# Side-chain replacements in a minibinder against a PD-(D/E)XK nuclease superfamily protein

The binder covered a surface of strands, with flanking loops and helices, on a protein of the PD-(D/E)XK nuclease superfamily. Aliphatic and aromatic side chains lay there among polar and charged ones.

Target sequence, possibly a single domain: MSNYFIDTNQKQITFTDNRFYTTESGKFIPSVTTILNAFPKDAHFFQWLKQVGSEADTIRDEAGKRGSIVHSLTERYDAGEEVNLLDNGGNIGYKMSEWTMFERYVEYRKQVDQEIMYSEINFISEQLGYAGTIDRVTQINGKNYLIDIKTSNTIYDHYWCQLAAYNQLMIDAYKSVNIIDYVAILWLNAKTRTAGKNGAIQGAGWQLIIREDSERENDLRLFNATKLLWDAQNSDMKPNNKSYSLTHKL

Starting minibinder of 67 residues: DEELRELALANGFEESERKGIARYSREDLTVSRQGKLYELTFRGQSIMYADKEDFMEDMRERIAELD

The two are predicted to dock like this:
């Protein structure tokens, strides 16, 4: 594990929507999600861009903020912290969408007995050339789940590539031993696939969506192909450290 | 789970076994009970439910879609 680094203190560097992790040797390793920015977009994505135009950036920014807030709330809840809707001034501290998705997480925890092994844990691999933060690794009914919490409006195919890469990071950390039985998405915005219901929330509004090993092999192959593309296009994309002389004389 | 088996067989599912667990399959829809959890697989997406009512609702909706 000489080139491996676990940092639960979020030693991450983000610039221009790209996330990197620092190693003990001072190198910058791209995140799994940064690499997946090179994942091919489909026709539906481009149609969406044409329809929303300049609002696309705002929509994506708000979705990212919602995801970050909900993740923080779930982590605080799992740590035993009292999580309040009202702030210290008695005002509502979260958007209804954020709080509603958090309440779905609370309900999930009440219904699904599990032992949390890891929460918000960093894995960084110089050997693999990528890094990530895994939301949860839990044991449910005797099986180990690698869980990523999603608040998105849909479940994108590249999410499975993300989870396959996270599983690979754990295999690397565990000296080529795979301790994970399922990679899974906990979807806190779970919508029905029933035609004619316009994507209404289904059931309690959360779903635990799983992926078995056989599908995961193909997911990893797609991630590795995406990484090759990303590397080829982004060989110069590193955080830039530059020093300047403060003094000059003749 | 006898209720699950009865619903599945009444709706044309075929019973099989995988890793010691009874599975019920019809076209792209497969369901099973795994301990306290229910697994529903439809068109390549597998969902684990803890709440039986939520599971049964989704199962009936998928059956209606196949019909």
């Amino acid at each position: 594990m000489s080139n491996y680094f676990i940092d639960t203190n979020q030693k991450q560097i983000t610039f221009t929507d790209n996330r990197f992790y620092t190693t003990e040797s001072g190198k910058f390793i791209p995140s799994v999600t940064t690499i997946l920015n090179a994942f091919p977009k489909d026709a539906h994505f481009f149609q969406w861009l044409k329809q929303v135009g300049s609002e696309a950036d705002t929509i994506r920014d708000e979705a990212g903020k919602r995801g970050s807030i909900v993740h923080s709330l779930t982590e605080r809840y799992d740590a035993g912290e009292e999580v309040n809707l009202l702030d210290n001034g008695g005002n509502i501290g979260y958007k209804m969408s954020e709080w509603t998705m958090f309440e779905r997480y609370v309900e999930y925890r009440k219904q699904v007995d599990q032992e949390i092994m890891y929460s918000e844990i960093n894995f960084i691999s110089e050997q693999l050339g990528y890094a990530g933060t895994i939301d949860r690794v839990t044991q449910i009914n005797g099986k180990n789940y690698l869980i990523d919490i999603k608040t998105s409006n849909t479940i994108y195919d590249h999410y499975w590539c993300q989870l396959a890469a996270y599983n690979q990071l754990m295999i690397d950390a565990y000296k080529s031993v795979n301790i994970i039985d399922y990679v899974a998405i906990l979807w806190l915005n779970a919508k029905t696939r029933t035609a004619g219901k316009n994507g209404a929330i289904q059931g309690a509004g959360w779903q635990l969506i799983i992926r078995e090993d056989s599908e995961r092999e193909n997911d990893l192959r797609l991630f590795n192909a995406t990484k090759l593309l990303w590397d080829a296009q982004n060989s110069d994309m590193k955080p830039n450290n530059k020093s300047y002389s403060l003094t000059h004389k003749l | 789970d006898e209720e699950l088996r009865e619903l599945a067989l009444a709706n044309g599912f075929e019973e099989s076994e995988r890793k010691g667990i009874a599975r019920y399959s019809r076209e792209d829809l497969t369901v099973s009970r795994q301990g306290k959890l229910y697994e529903l697989t439809f068109r390549g997406q597998s969902i684990m439910y803890a709440d039986k009512e939520d599971f049964m609702e989704d199962m009936r909706e998928r059956i209606a879609e196949l019909d």

All structures and binding outcomes were computational estimates, and none was measured. Each mutant was made from, and compared with, the best design so far, called the template.

## 1. Positions 34 and 46

Replacing Q with D at position 34 and S with G at position 46 was favored by the calculation, and this mutant became the template. D34 kept the backbone hydrogen bond to target N141 and added a salt bridge to target K143. G46 retained backbone pairing with target I210 but lost serine's packing against it. The binder also shifted, bringing its T41 against target E212 while its R18 and F42 lost contacts, so neither replacement could be credited alone.

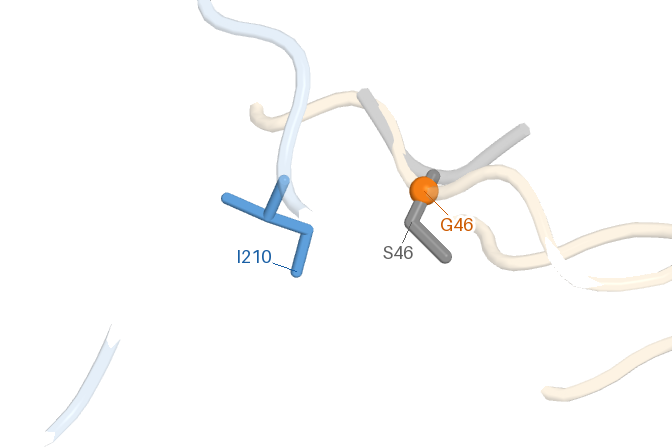
S to G at position 46 beside target I210, with the old side chain in gray, the new in orange and target residues in blue. Only one of the repeated predictions is pictured each time, with dashes for its possible hydrogen bonds; the text counts only contacts that most of the models share.

## 2. Position 48

M to F at position 48 was predicted to be strongly deleterious. Methionine, on the fifth strand, had paired with the backbone of target L208 and rested against L208 and I210. The mutant could not be placed reliably, perhaps because a rigid ring did not fit where a flexible chain had.

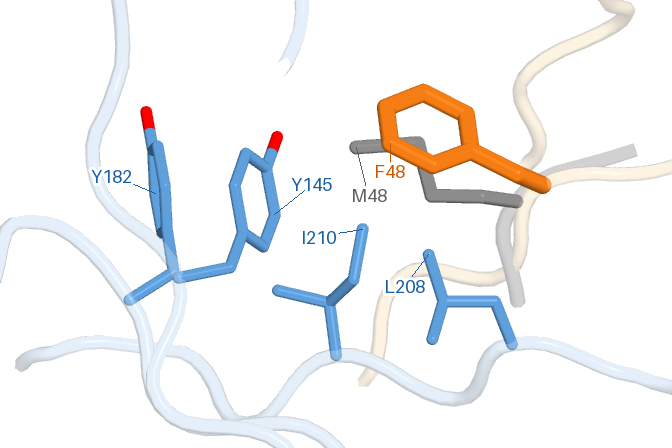
M to F at position 48, with target Y145, Y182, L208 and I210.

## 3. Positions 40 and 62

Together, L to F at position 40 and R to E at position 62 were expected to hurt. Binder L40 had grazed target R193, and binder R62 had held a like charge near it. Reversing that charge might have created an attraction, but neither new residue made a lasting target contact. New hydrogen bonds from binder Q45 and D58 evidently did not compensate.

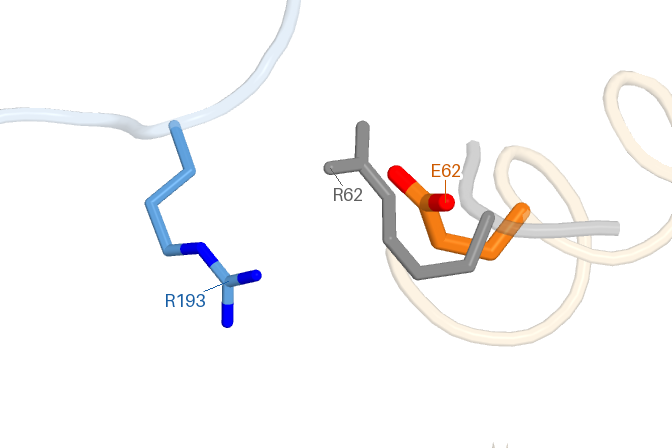
R to E at position 62, with target R193.

## 4. Position 49

The calculation strongly disfavored Y to N at position 49. Tyrosine had only brushed target Q202, yet no dependable binding arrangement emerged without it. So marginal a contact did not explain the result; the ring may have supported the binder's own sheet.

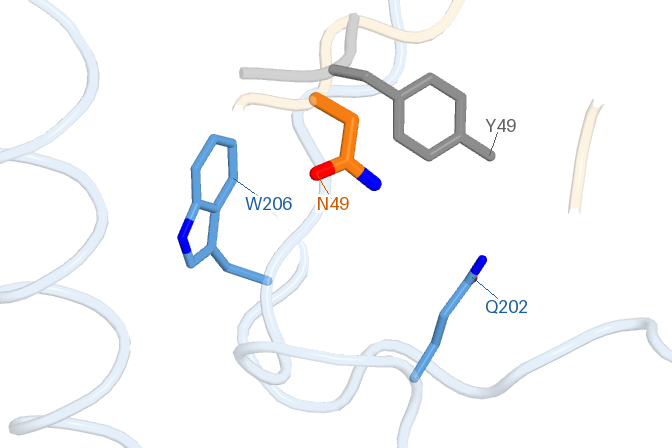
Y to N at position 49, with target Q202 and W206.

## 5. Positions 37 and 50

L to D at position 37 with A to P at position 50 was computed to be favorable, and both were carried forward. On the fourth strand, D37 exchanged leucine's contact with target V112 for a hydrogen bond to target N141. Loop residue P50 reached target V112 while keeping alanine's contacts with target Q111 and W206. The pair may thus have added a polar bond without sacrificing nonpolar coverage. Elsewhere, binder K19 gained a salt bridge to target D213, and binder K36 a hydrogen bond to target Q111.

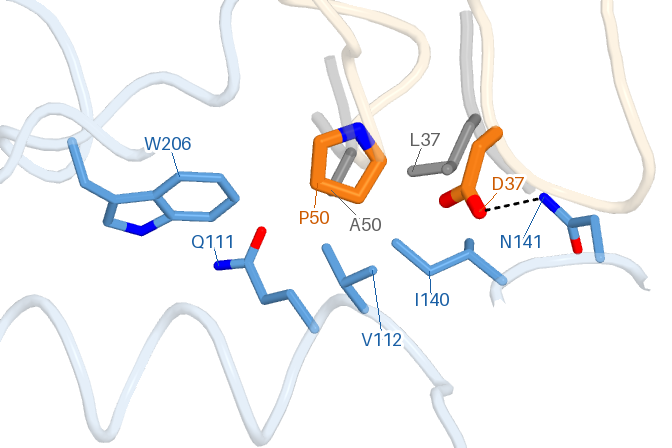
A to P at position 50 and L to D at position 37, with target Q111, V112, I140, N141 and W206.

## 6. Positions 45 and 62

Q to W at position 45 and R to D at position 62 were jointly predicted to be neutral, leaving the template unchanged. Glutamine had touched target I209; tryptophan also reached target I155 and W187 and hydrogen-bonded to Q207. D62 replaced a like-charge approach to target R193 with a salt bridge. Why these richer contacts brought no advantage was unclear.

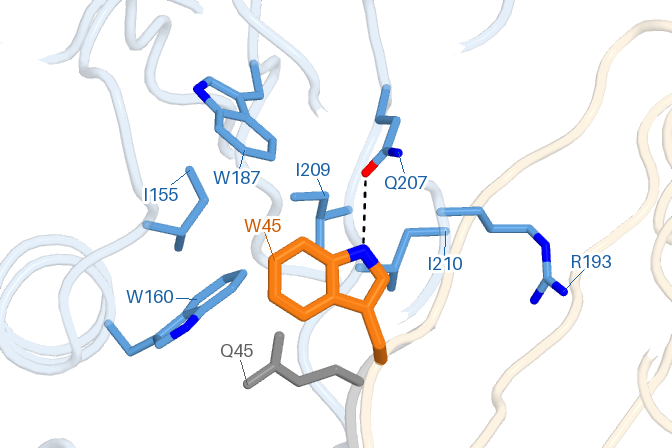
Q to W at position 45, with target residues including I155, W187, Q207 and I209.

## 7. Positions 35 and 39

The predicted effect of G to L at position 35 with E to L at position 39 was strongly negative. L35 pressed against target N141, which glycine had scarcely reached. L39 removed a like charge near target E212 but lost most of the contact with target I210. Either loop strain or weaker packing could have been responsible.

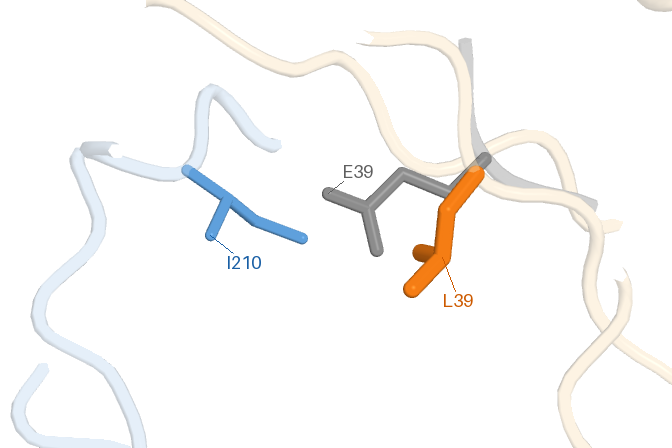
E to L at position 39, with target I210.

## 8. Position 37

D to S at position 37 was computed to be unfavorable. Serine still hydrogen-bonded to target N141, but the binder moved, and its K36, M48 and D58 lost contacts with target Q111, Y145 and R193, respectively. The hydrogen bond alone apparently did not account for aspartate's value.

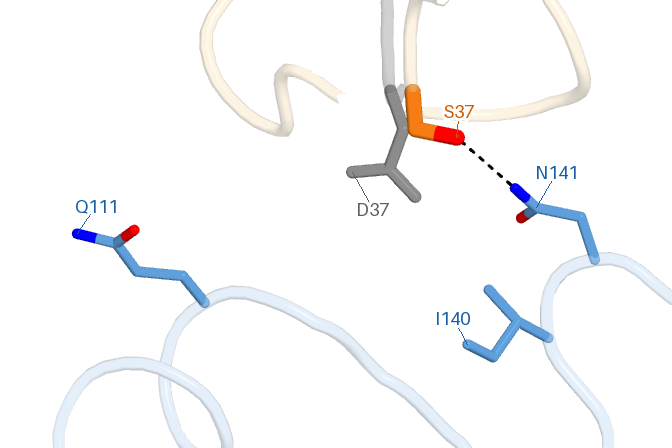
D to S at position 37, with target Q111, I140 and N141.

## 9. Position 48

M to Q at position 48 was expected to hurt severely. In the template, methionine nestled among target V112, I140, Y145, L208 and I210, whereas the mutant yielded no credible complex. Glutamine is similar in size, so the likely cost was burying a polar amide in a hydrophobic patch.

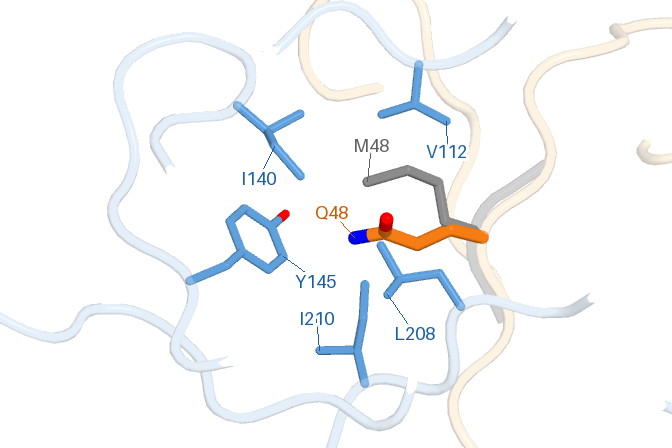
M to Q at position 48, laid onto the template's pose, with target V112, I140, Y145, L208 and I210.

## 10. Positions 37 and 58

Combining D to R at position 37 with D to W at position 58 was heavily disfavored by the calculation. The aspartates had supplied, respectively, a hydrogen bond to target N141 and a salt bridge to target R193. With bulkier residues and both negative charges gone, the binder's placement became uncertain, and the two effects could not be separated.

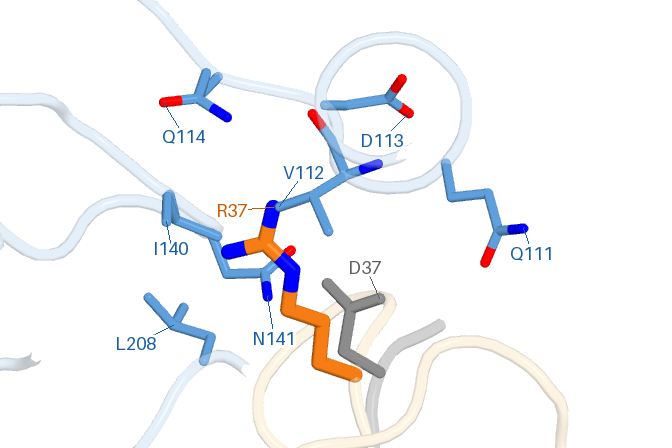
D to R at position 37, superimposed on the template's pose, with target residues including Q111, V112, I140 and N141.

## 11. Position 35

G to V at position 35 was predicted to be deleterious. Valine made fuller contact with target N141, but binder M48 lost its contact with target I140. Consistent with the earlier leucine mutant, this loop may have needed glycine's small size or backbone freedom.

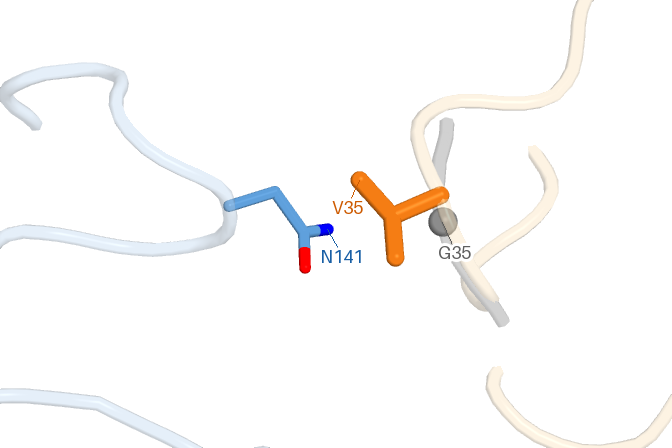
G to V at position 35, with target N141.

## 12. Position 44

For G to A at position 44, the predicted effect was negative. Alanine lay against target E212 and E215, but glycine's backbone hydrogen bond to E212 disappeared. Even a methyl group seemed enough to disturb this loop's backbone pairing.

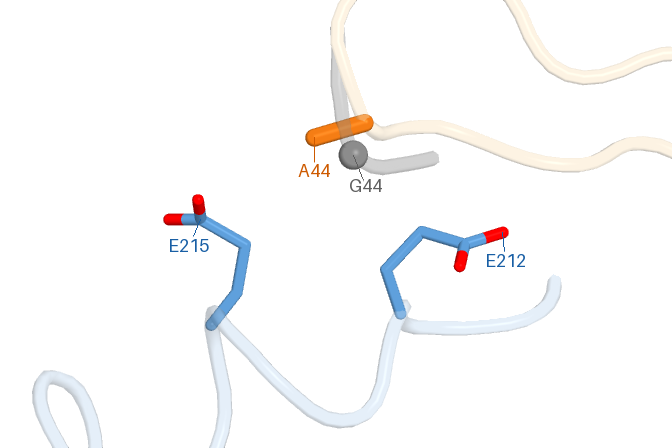
G to A at position 44, with target E212 and E215.

## 13. Positions 48 and 58

M to L at position 48 with D to E at position 58 made little computed difference and was not retained. Leucine preserved the backbone bond to target L208 and the packing against L208 and I210, though not methionine's wider reach. E58 lost the salt bridge to target R193. Another aliphatic residue therefore appeared tolerable at position 48, at least in this pairing.

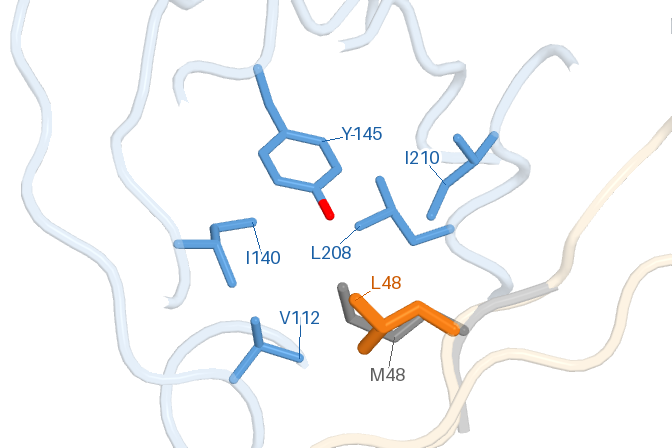
M to L at position 48, with target V112, I140, Y145, L208 and I210.

## 14. Position 65

E to L at position 65 was predicted to be neutral, and the template stood. Neither residue, near the end of the second helix, engaged the target consistently. Binder D58 lost its salt bridge to target R193, again suggesting that this bridge was dispensable.

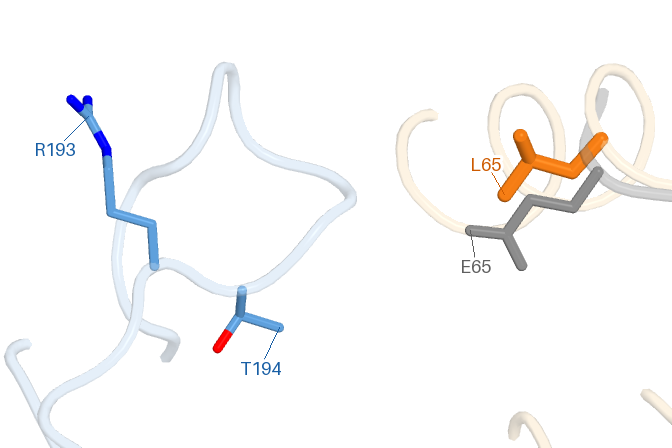
E to L at position 65, with target R193 and T194.

## 15. Position 39

E to I at position 39 was predicted to be beneficial and was kept. Isoleucine maintained contact with target I210 and removed the negative charge near target E212, although binder M48 lost touch with target I140. Relief of repulsion with packing preserved was a plausible explanation. Leucine had packed poorly here, but its effect was confounded by the replacement at position 35.

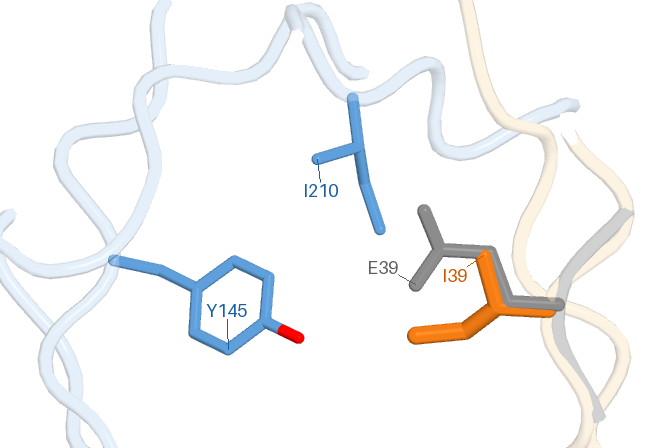
E to I at position 39, with target Y145 and I210.

## The final design and the target's preferences

Mutant 15 was the best design overall, carrying D34, D37, I39, G46 and P50 as replacements. The calculation favored it strongly over the start, although its predicted interface was only moderately confident.

Final sequence: DEELRELALANGFEESERKGIARYSREDLTVSRDGKDYILTFRGQGIMYPDKEDFMEDMRERIAELD

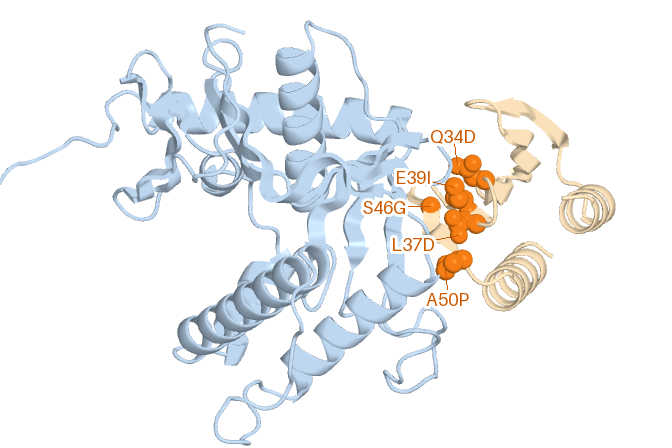
The final complex, with the target in pale blue, the binder in pale orange and side chains differing from the start as orange spheres.

The predictions favored a binder whose positions 44, 46 and 48 paired with the backbones of target E212, I210 and L208. Position 48 called for methionine or possibly leucine, and isoleucine suited position 39, beside target I210. Aspartates at 34 and 37 addressed target K143 and N141, while proline at 50 covered target Q111, V112 and W206. Binder D34, G46 and P50 were, however, favored only within paired replacements.

The predictions argued against phenylalanine or glutamine at binder position 48, serine at 37, asparagine in place of Y49, and larger residues in place of G35 or G44. Additional contacts from positions 45 and 62 brought no computed gain.